Mutating a minibinder against a PPOX class oxidoreductase

The target is a PPOX class F420-dependent oxidoreductase from Actinomycetota, or one domain of it: MTPHRVRFATARVATLATVDGSGAPHAVPVAFAVDGDTVWSAVDAKPKRRTALRRLDNIRAEPRVSLLAQHWDEDWSALWWVRVDGLAVVTDEPSAVDRAVALLKAKYEQYRTVDVHGPVIQVAVHAWRGWSAA

The starting minibinder is: NDEDDTDVFSESVFRAILDVAISAARAALRDGSPQARRQFERLLRFFRRQARRHLPGDPELRRALAAYRRRLARLVRRLRAQ

Predicted complex (target, then binder):
Amino acid sequence: MTPHRVRFATARVATLATVDGSGAPHAVPVAFAVDGDTVWSAVDAKPKRRTALRRLDNIRAEPRVSLLAQHWDEDWSALWWVRVDGLAVVTDEPSAVDRAVALLKAKYEQYRTVDVHGPVIQVAVHAWRGWSAA
Amino acid sequence: NDEDDTDVFSESVFRAILDVAISAARAALRDGSPQARRQFERLLRFFRRQARRHLPGDPELRRALAAYRRRLARLVRRLRAQ
Repeated sequence: MTPHRVRFATARVATLATVDGSGAPHAVPVAFAVDGDTVWSAVDAKPKRRTALRRLDNIRAEPRVSLLAQHWDEDWSALWWVRVDGLAVVTDEPSAVDRAVALLKAKYEQYRTVDVHGPVIQVAVHAWRGWSAA
Repeated sequence: NDEDDTDVFSESVFRAILDVAISAARAALRDGSPQARRQFERLLRFFRRQARRHLPGDPELRRALAAYRRRLARLVRRLRAQ
């Protein structure tokens, strides 16, 4: 396993990049969990209107996505970034939601006390890209 | 250090792609909307393109993916029967 995969998997936040049906870009921070070459993200740790979230509509129209994790440091020898490119689906299937929630609860204490009602974003990663200063 | 992992389509990557395609197929069967079917078709097309490129020369990988591919094939048949 390369350092890039470990850096990405342990990162606490990534930027999720999506596009709408016209090709307009959209980027938002997300919590996520890695399981092999699959990345899971829940839309919300608390119930709210799911259909108002632009990233879900974008994924439904265009499944190609990227996620970027990075580290900034004033010691520039410690800089790095990792980007994954993948194919996403938005799903509220109970088994997929349960899997995503289990992985998120294992990674984030904040998810252990909330009830996630879906949907979830499931990403198949087909490219791992990265750079580090050292 | 601009080192990237290459686009190696390993068993793990193909399993992830097939899992996403299966999730999309199940959503399309339940939802029935044109959007859900288009999403599934895009994912299926991507899988088929990569399978054509990488599976003919790798019988071990083909065997490892066989159960997943059969599951996907059954879902495709169900969607076409609708």

All structures and binding effects here are computer predictions, not measurements.

The starting design is the first running best. Its Q39, on helix 2, brushes target I59, R60 and A88 to V90. Were the binder to carry Q39Y, how would it fare? It is predicted to fare far worse, so the mutation is dropped. No reliable complex emerges, perhaps because a rigid ring is too bulky here.

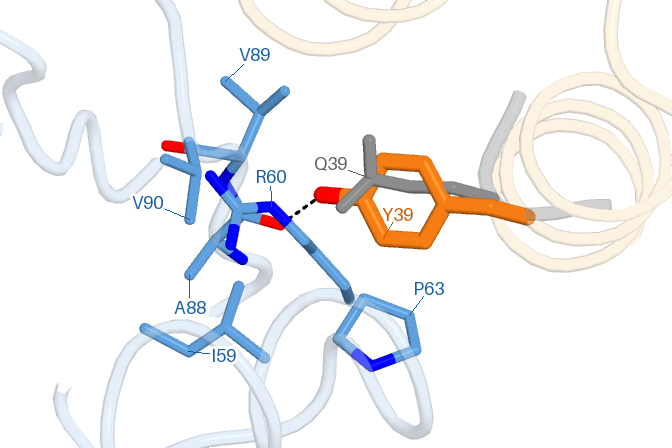
Q39Y is shown near target I59, R60 and V89, with the old side chain gray, the new one orange and target residues blue. Dashes in these pictures mark polar contacts in a single prediction; some don't hold up in repeat predictions, and the text doesn't count them.

Binder N1 grazes target G130 to S132. On helix 1, A16 rests against target D37 and A124, and R26 against E93; on helix 2, L43 meets target P63 and L87. Does N1V/A16K/R26K/L43F hurt binding? Yes, predicted binding falls sharply, leaving no dependable structure. Lysine and phenylalanine may crowd snug sites, but neither is tested alone.

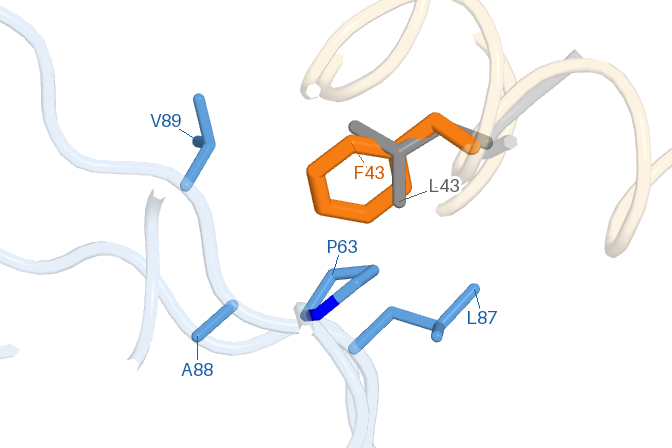
L43F is shown with target P63, L87 and V89.

Binder S10, in the opening loop, only skims target D37. Could S10L weaken the interaction? Yes, it is expected to weaken it greatly. The binder can no longer be placed with confidence, which so slight an original contact does not explain.

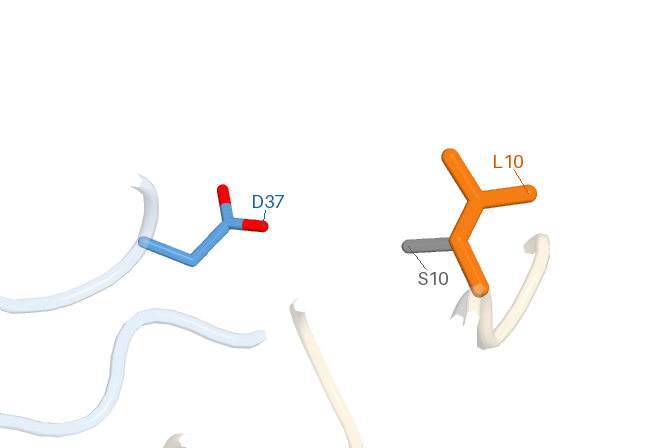
S10L is shown beside target D37.

Binder E3 brushes target H4 and G130. On helix 1, V13 leans on target D37 and H126, and A24 grazes V89. Does E3L/V13R/A24I reduce the binder's hold? Yes, the modelled hold is reduced. L3 nestles against target H4 and W128 to G130, and I24 against V89. R13 forms a salt bridge and a backbone hydrogen bond with target D37, but approaches the target's positive R5. That repulsion may offset the gains, as may the lost salt bridge from binder D7 to target R129.

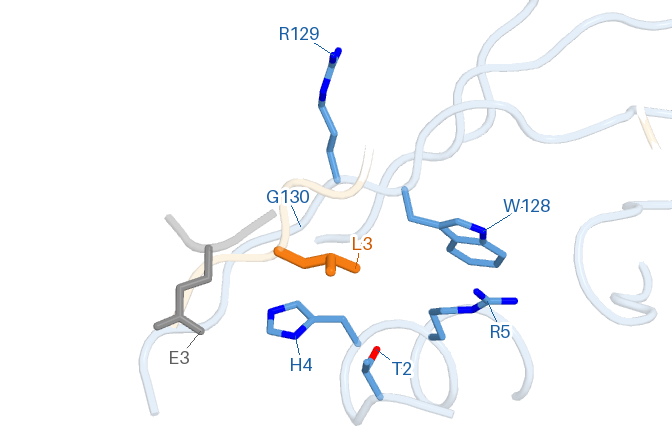
E3L is shown with target H4, W128, R129 and G130.

Binder N1 and E3 lie loosely near target G130, I17 on helix 1 near A124, and Q39 near R60. How does N1D/E3D/I17T/Q39S affect recognition? Predicted recognition suffers. S39 hydrogen-bonds to the backbone of target R60, but D1, D3 and T17 make little or no contact. The cost may lie elsewhere, since binder D7, F9 and L43 lose contacts with target R129, H126 and L87, respectively.

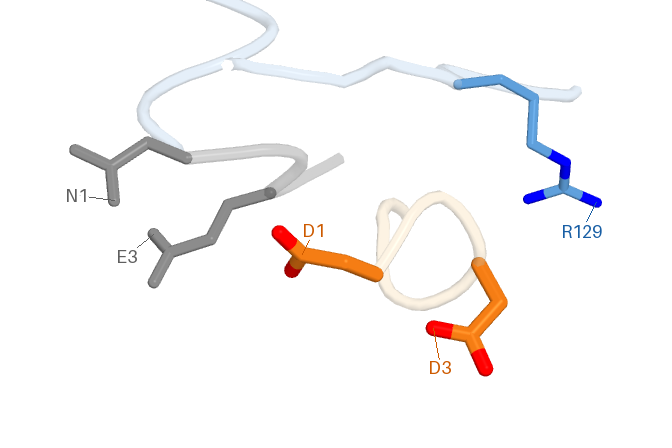
N1D/E3D is shown with target R129, the old binder overlaid on the new pose.

Binder N1 has only glancing contacts, whereas S12 on helix 1 hydrogen-bonds to target D37, and F46 on helix 2 lies against target L87 and H126. Does N1Y/S12A/F46E weaken the interaction? Yes, the computed interaction is far weaker, with no trustworthy pose. Removing the hydroxyl and putting a charge against leucine are both plausible causes.

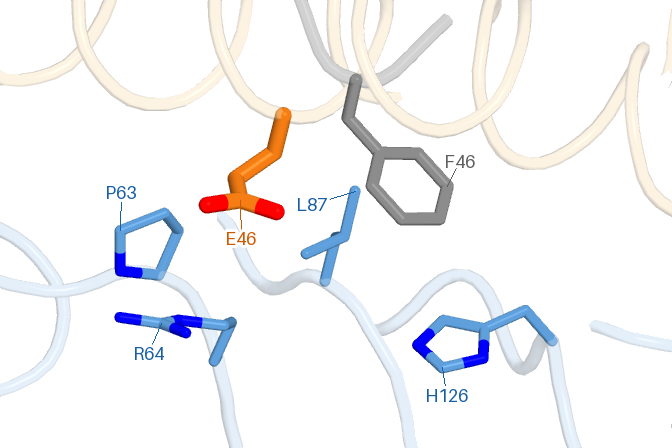
F46E is shown with target P63, R64, L87 and H126.

Binder E3 skims target H4, V13 contacts D37 and H126, and L43 covers P63 and L87. How would E3Q/V13E/L43A fare against the running best? It is predicted to do worse. Q3 finds no steady partner, and A43 hardly reaches target L87. E13 makes a salt bridge with target R5 but sits near the negative D37. Either charge at binder position 13 thus meets a like charge, which may make both poor choices.

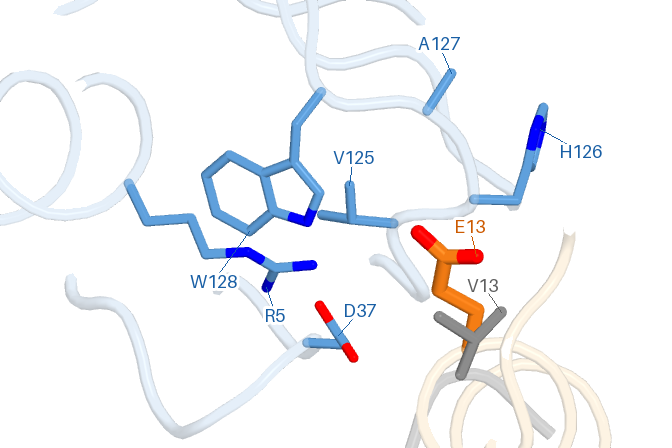
V13E is shown with target R5, D37 and H126.

Does F46M, replacing the binder's ring against target L87 and H126, hurt binding? No, predicted binding is essentially unchanged, and the running best keeps F46. M46 settles against target P63, R64 and L87, while binder L43 shifts from L87 to V89. A flexible hydrophobic side chain can apparently stand in for the ring.

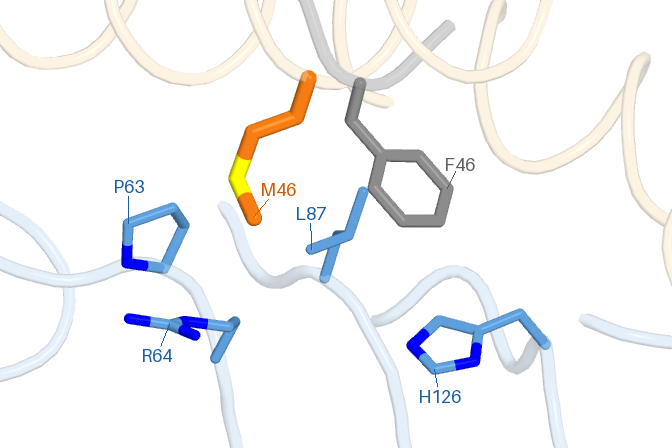
F46M is shown with target P63, R64, L87 and H126.

In the binder's loop, D2 grazes target G130 and W131, and D4 grazes W128 to G130; binder A24 just reaches target V89. Could D2H/D4E/A24L weaken the interaction? Yes, a large loss is predicted. With no reliable structure, the contacts cannot say why.

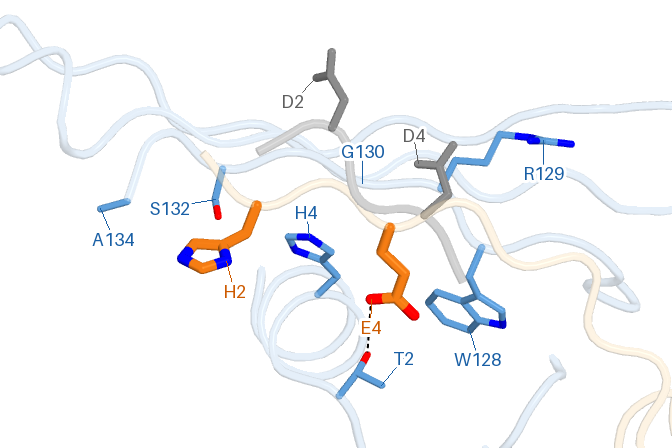
D2H/D4E is shown with target H4, W128, R129 and G130.

Binder V20, on helix 1, fits against target V89, Q122 and A124, while binder D2 and Q39 lightly touch target W131 and R60, respectively. Does D2M/V20R/Q39V loosen the binder's hold? Yes, the expected hold is much reduced, and no convincing complex forms. A long, charged arginine probably suits valine's site poorly, though the other mutations may contribute.

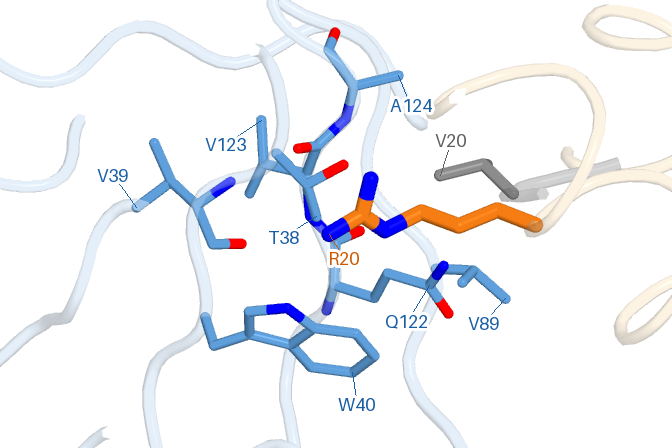
V20R is overlaid on the earlier pose, near target V89, Q122 and A124.

What does V20W alone, at that same site against target V89, Q122 and A124, do to recognition? Predicted recognition suffers badly, and the binder's placement becomes uncertain. Tryptophan is hydrophobic but much larger than valine, suggesting that size matters here.

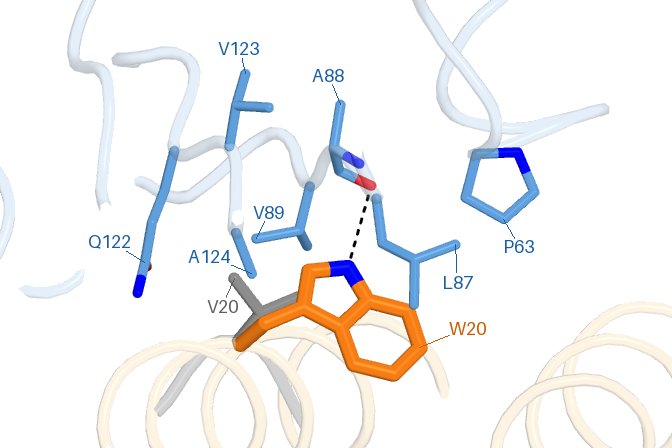
V20W is shown with target L87, V89, Q122 and A124.

The running best is still the starting design, with V13 against target D37 and H126. Does V13T weaken the interaction? No, the modelled interaction tightens, and V13T is carried forward. T13 stays against target H126 and makes a backbone hydrogen bond to D37, while binder Q39 gains a hydrogen bond to the backbone of target I59. Arginine also made the D37 bond, so threonine's advantage may be that it is polar, uncharged and valine-sized.

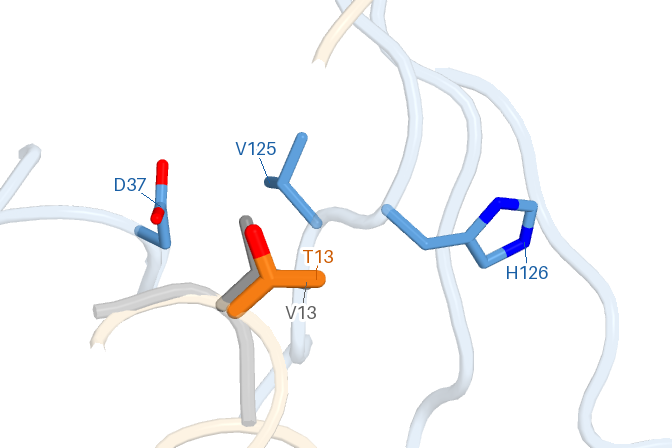
V13T is shown with target D37, V125 and H126.

Binder Q39 now bonds to target I59 and leans on R60, and Q35 on helix 2 brushes target R60 and A61. Binder I17 began near target A124, and D31 has no steady partner. How would the binder fare with I17V/D31E/Q35V/Q39S? It is predicted to fall behind the running best. V35 rests on target A61, but V17 and S39 make only faint contacts, and E31 no lasting one. Losing glutamine's reach at position 39 may matter, but this round cannot isolate it.

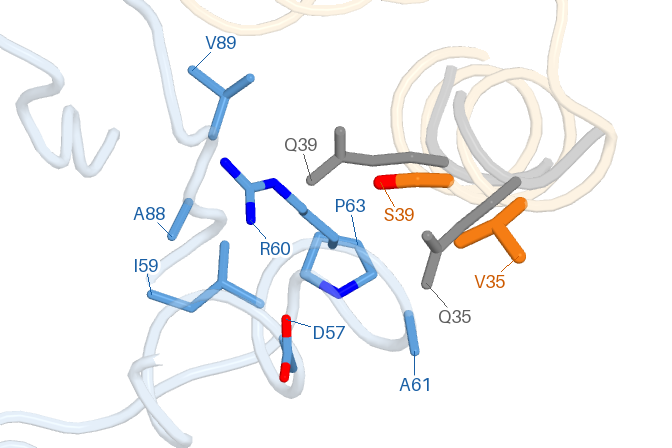
Q35V/Q39S is shown with target I59, R60, A61 and P63.

Binder E3 makes a backbone hydrogen bond to target H4. On helix 1, A24 grazes target V89 and A27 has no stable contact. Does E3G/A24S/A27I hurt binding? No, it helps predicted binding, and all three join the running best. I27 reaches target T91, S24 still grazes V89, and G3 skims W81, G130 and W131. The added packing or a more flexible loop could be responsible.

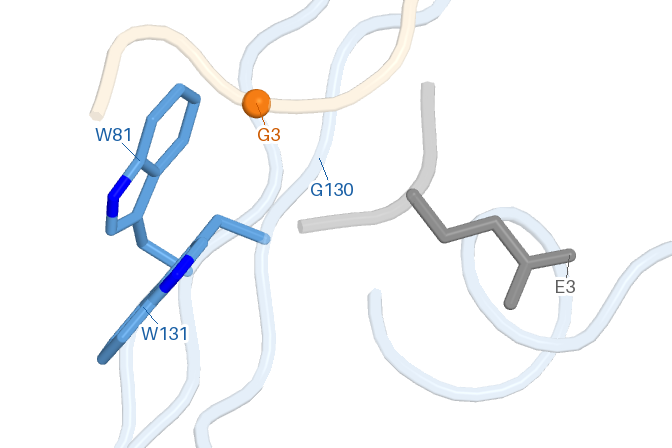
E3G is shown with target W81, G130 and W131, the old binder overlaid on the new pose.

Binder T6, in the loop, hydrogen-bonds to the backbone of target W128. On the helices, D19 brushes target Q122, I27 meets T91 and Q35 meets R60. Could T6F/D19S/I27F/Q35Y weaken the interaction? Yes, it is expected to weaken it severely, and no credible pose remains. Three new rings may crowd the interface, and F6 lacks threonine's hydroxyl.

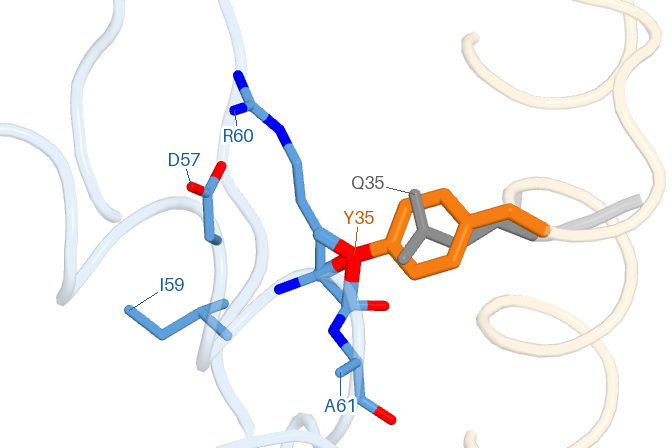
Q35Y is shown with target D57, I59, R60 and A61.

In the binder's loop, N1 rests on target W131 and F9 on H126, while binder S24 skims target V89. Does N1M/F9Y/S24L reduce the hold? Yes, the computed hold is reduced, so the running best stands. M1 and Y9 keep the same partners, and L24 presses on target V89, but binder L43 loses target P63. Every round with a bulky residue at position 24 has done worse, hinting at limited room, although other mutations were always present.

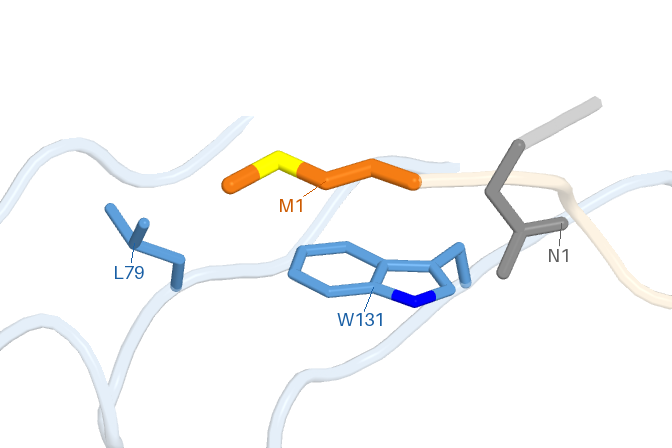
N1M is shown with target L79 and W131.

Binder A16 sits against target D37 and A124, Q39 bonds to the backbone of target I59 and A88, and L43 covers target P63 and L87. Binder R42 hydrogen-bonds to target A61, pairs with E62 and leans on P63. How does A16S/Q39S/R42K/L43I affect recognition? Predicted recognition improves, and all four are kept. S16 retains alanine's packing and adds hydrogen bonds to target T38 and the D37 backbone. K42 preserves arginine's contacts, I43 keeps target P63, and S39 touches only lightly. Binder Q35 gains target A61, while S23 loses its bond to target Q122 and I27 its packing on T91. The hydroxyl of S16 is a plausible source of the gain, but it is never tested alone.

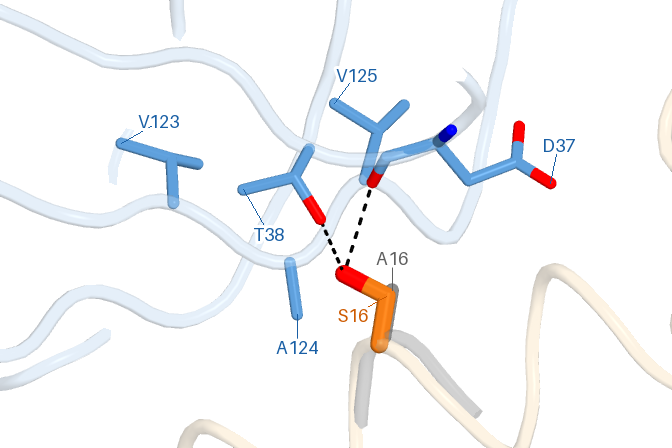
A16S is shown with target D37, T38 and A124.

The overall best, predicted to bind far better than the start, carries E3G/V13T/A16S/A24S/A27I/Q39S/R42K/L43I: NDGDDTDVFSESTFRSILDVAISSARIALRDGSPQARRSFEKILRFFRRQARRHLPGDPELRRALAAYRRRLARLVRRLRAQ

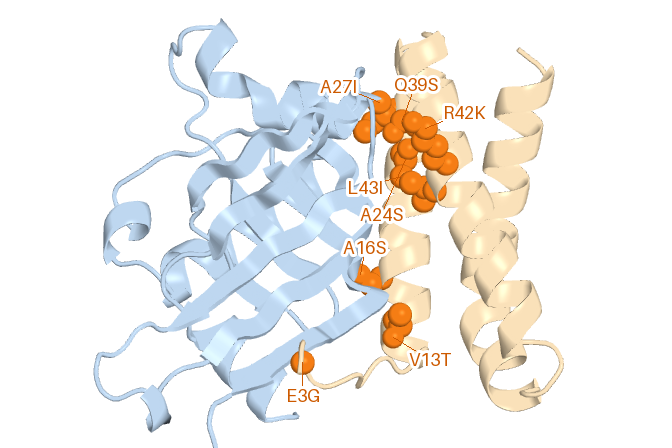
The final complex is shown with the target pale blue, the binder pale orange and side chains that differ from the start as orange spheres.

The predictions favor small, uncharged hydroxyl side chains at binder positions 12, 13 and 16 around target D37, though only T13 is isolated as an improvement. They favor a compact valine at 20 against target V89, Q122 and A124, and hydrophobic residues at 43 and 46 over target P63, L87 and H126, with methionine tolerated at 46. Around this core, binder R26, R30 and K42 pair with target E93, D92 and E62, and the binder's opening loop runs along target H126 to G130.

They disfavor tryptophan at binder position 20, tyrosine at 39 and leucine at 10, each tested alone. Less certainly, rounds with several mutations argue against charge at 13, 16, 20 or 46 and bulk at 24.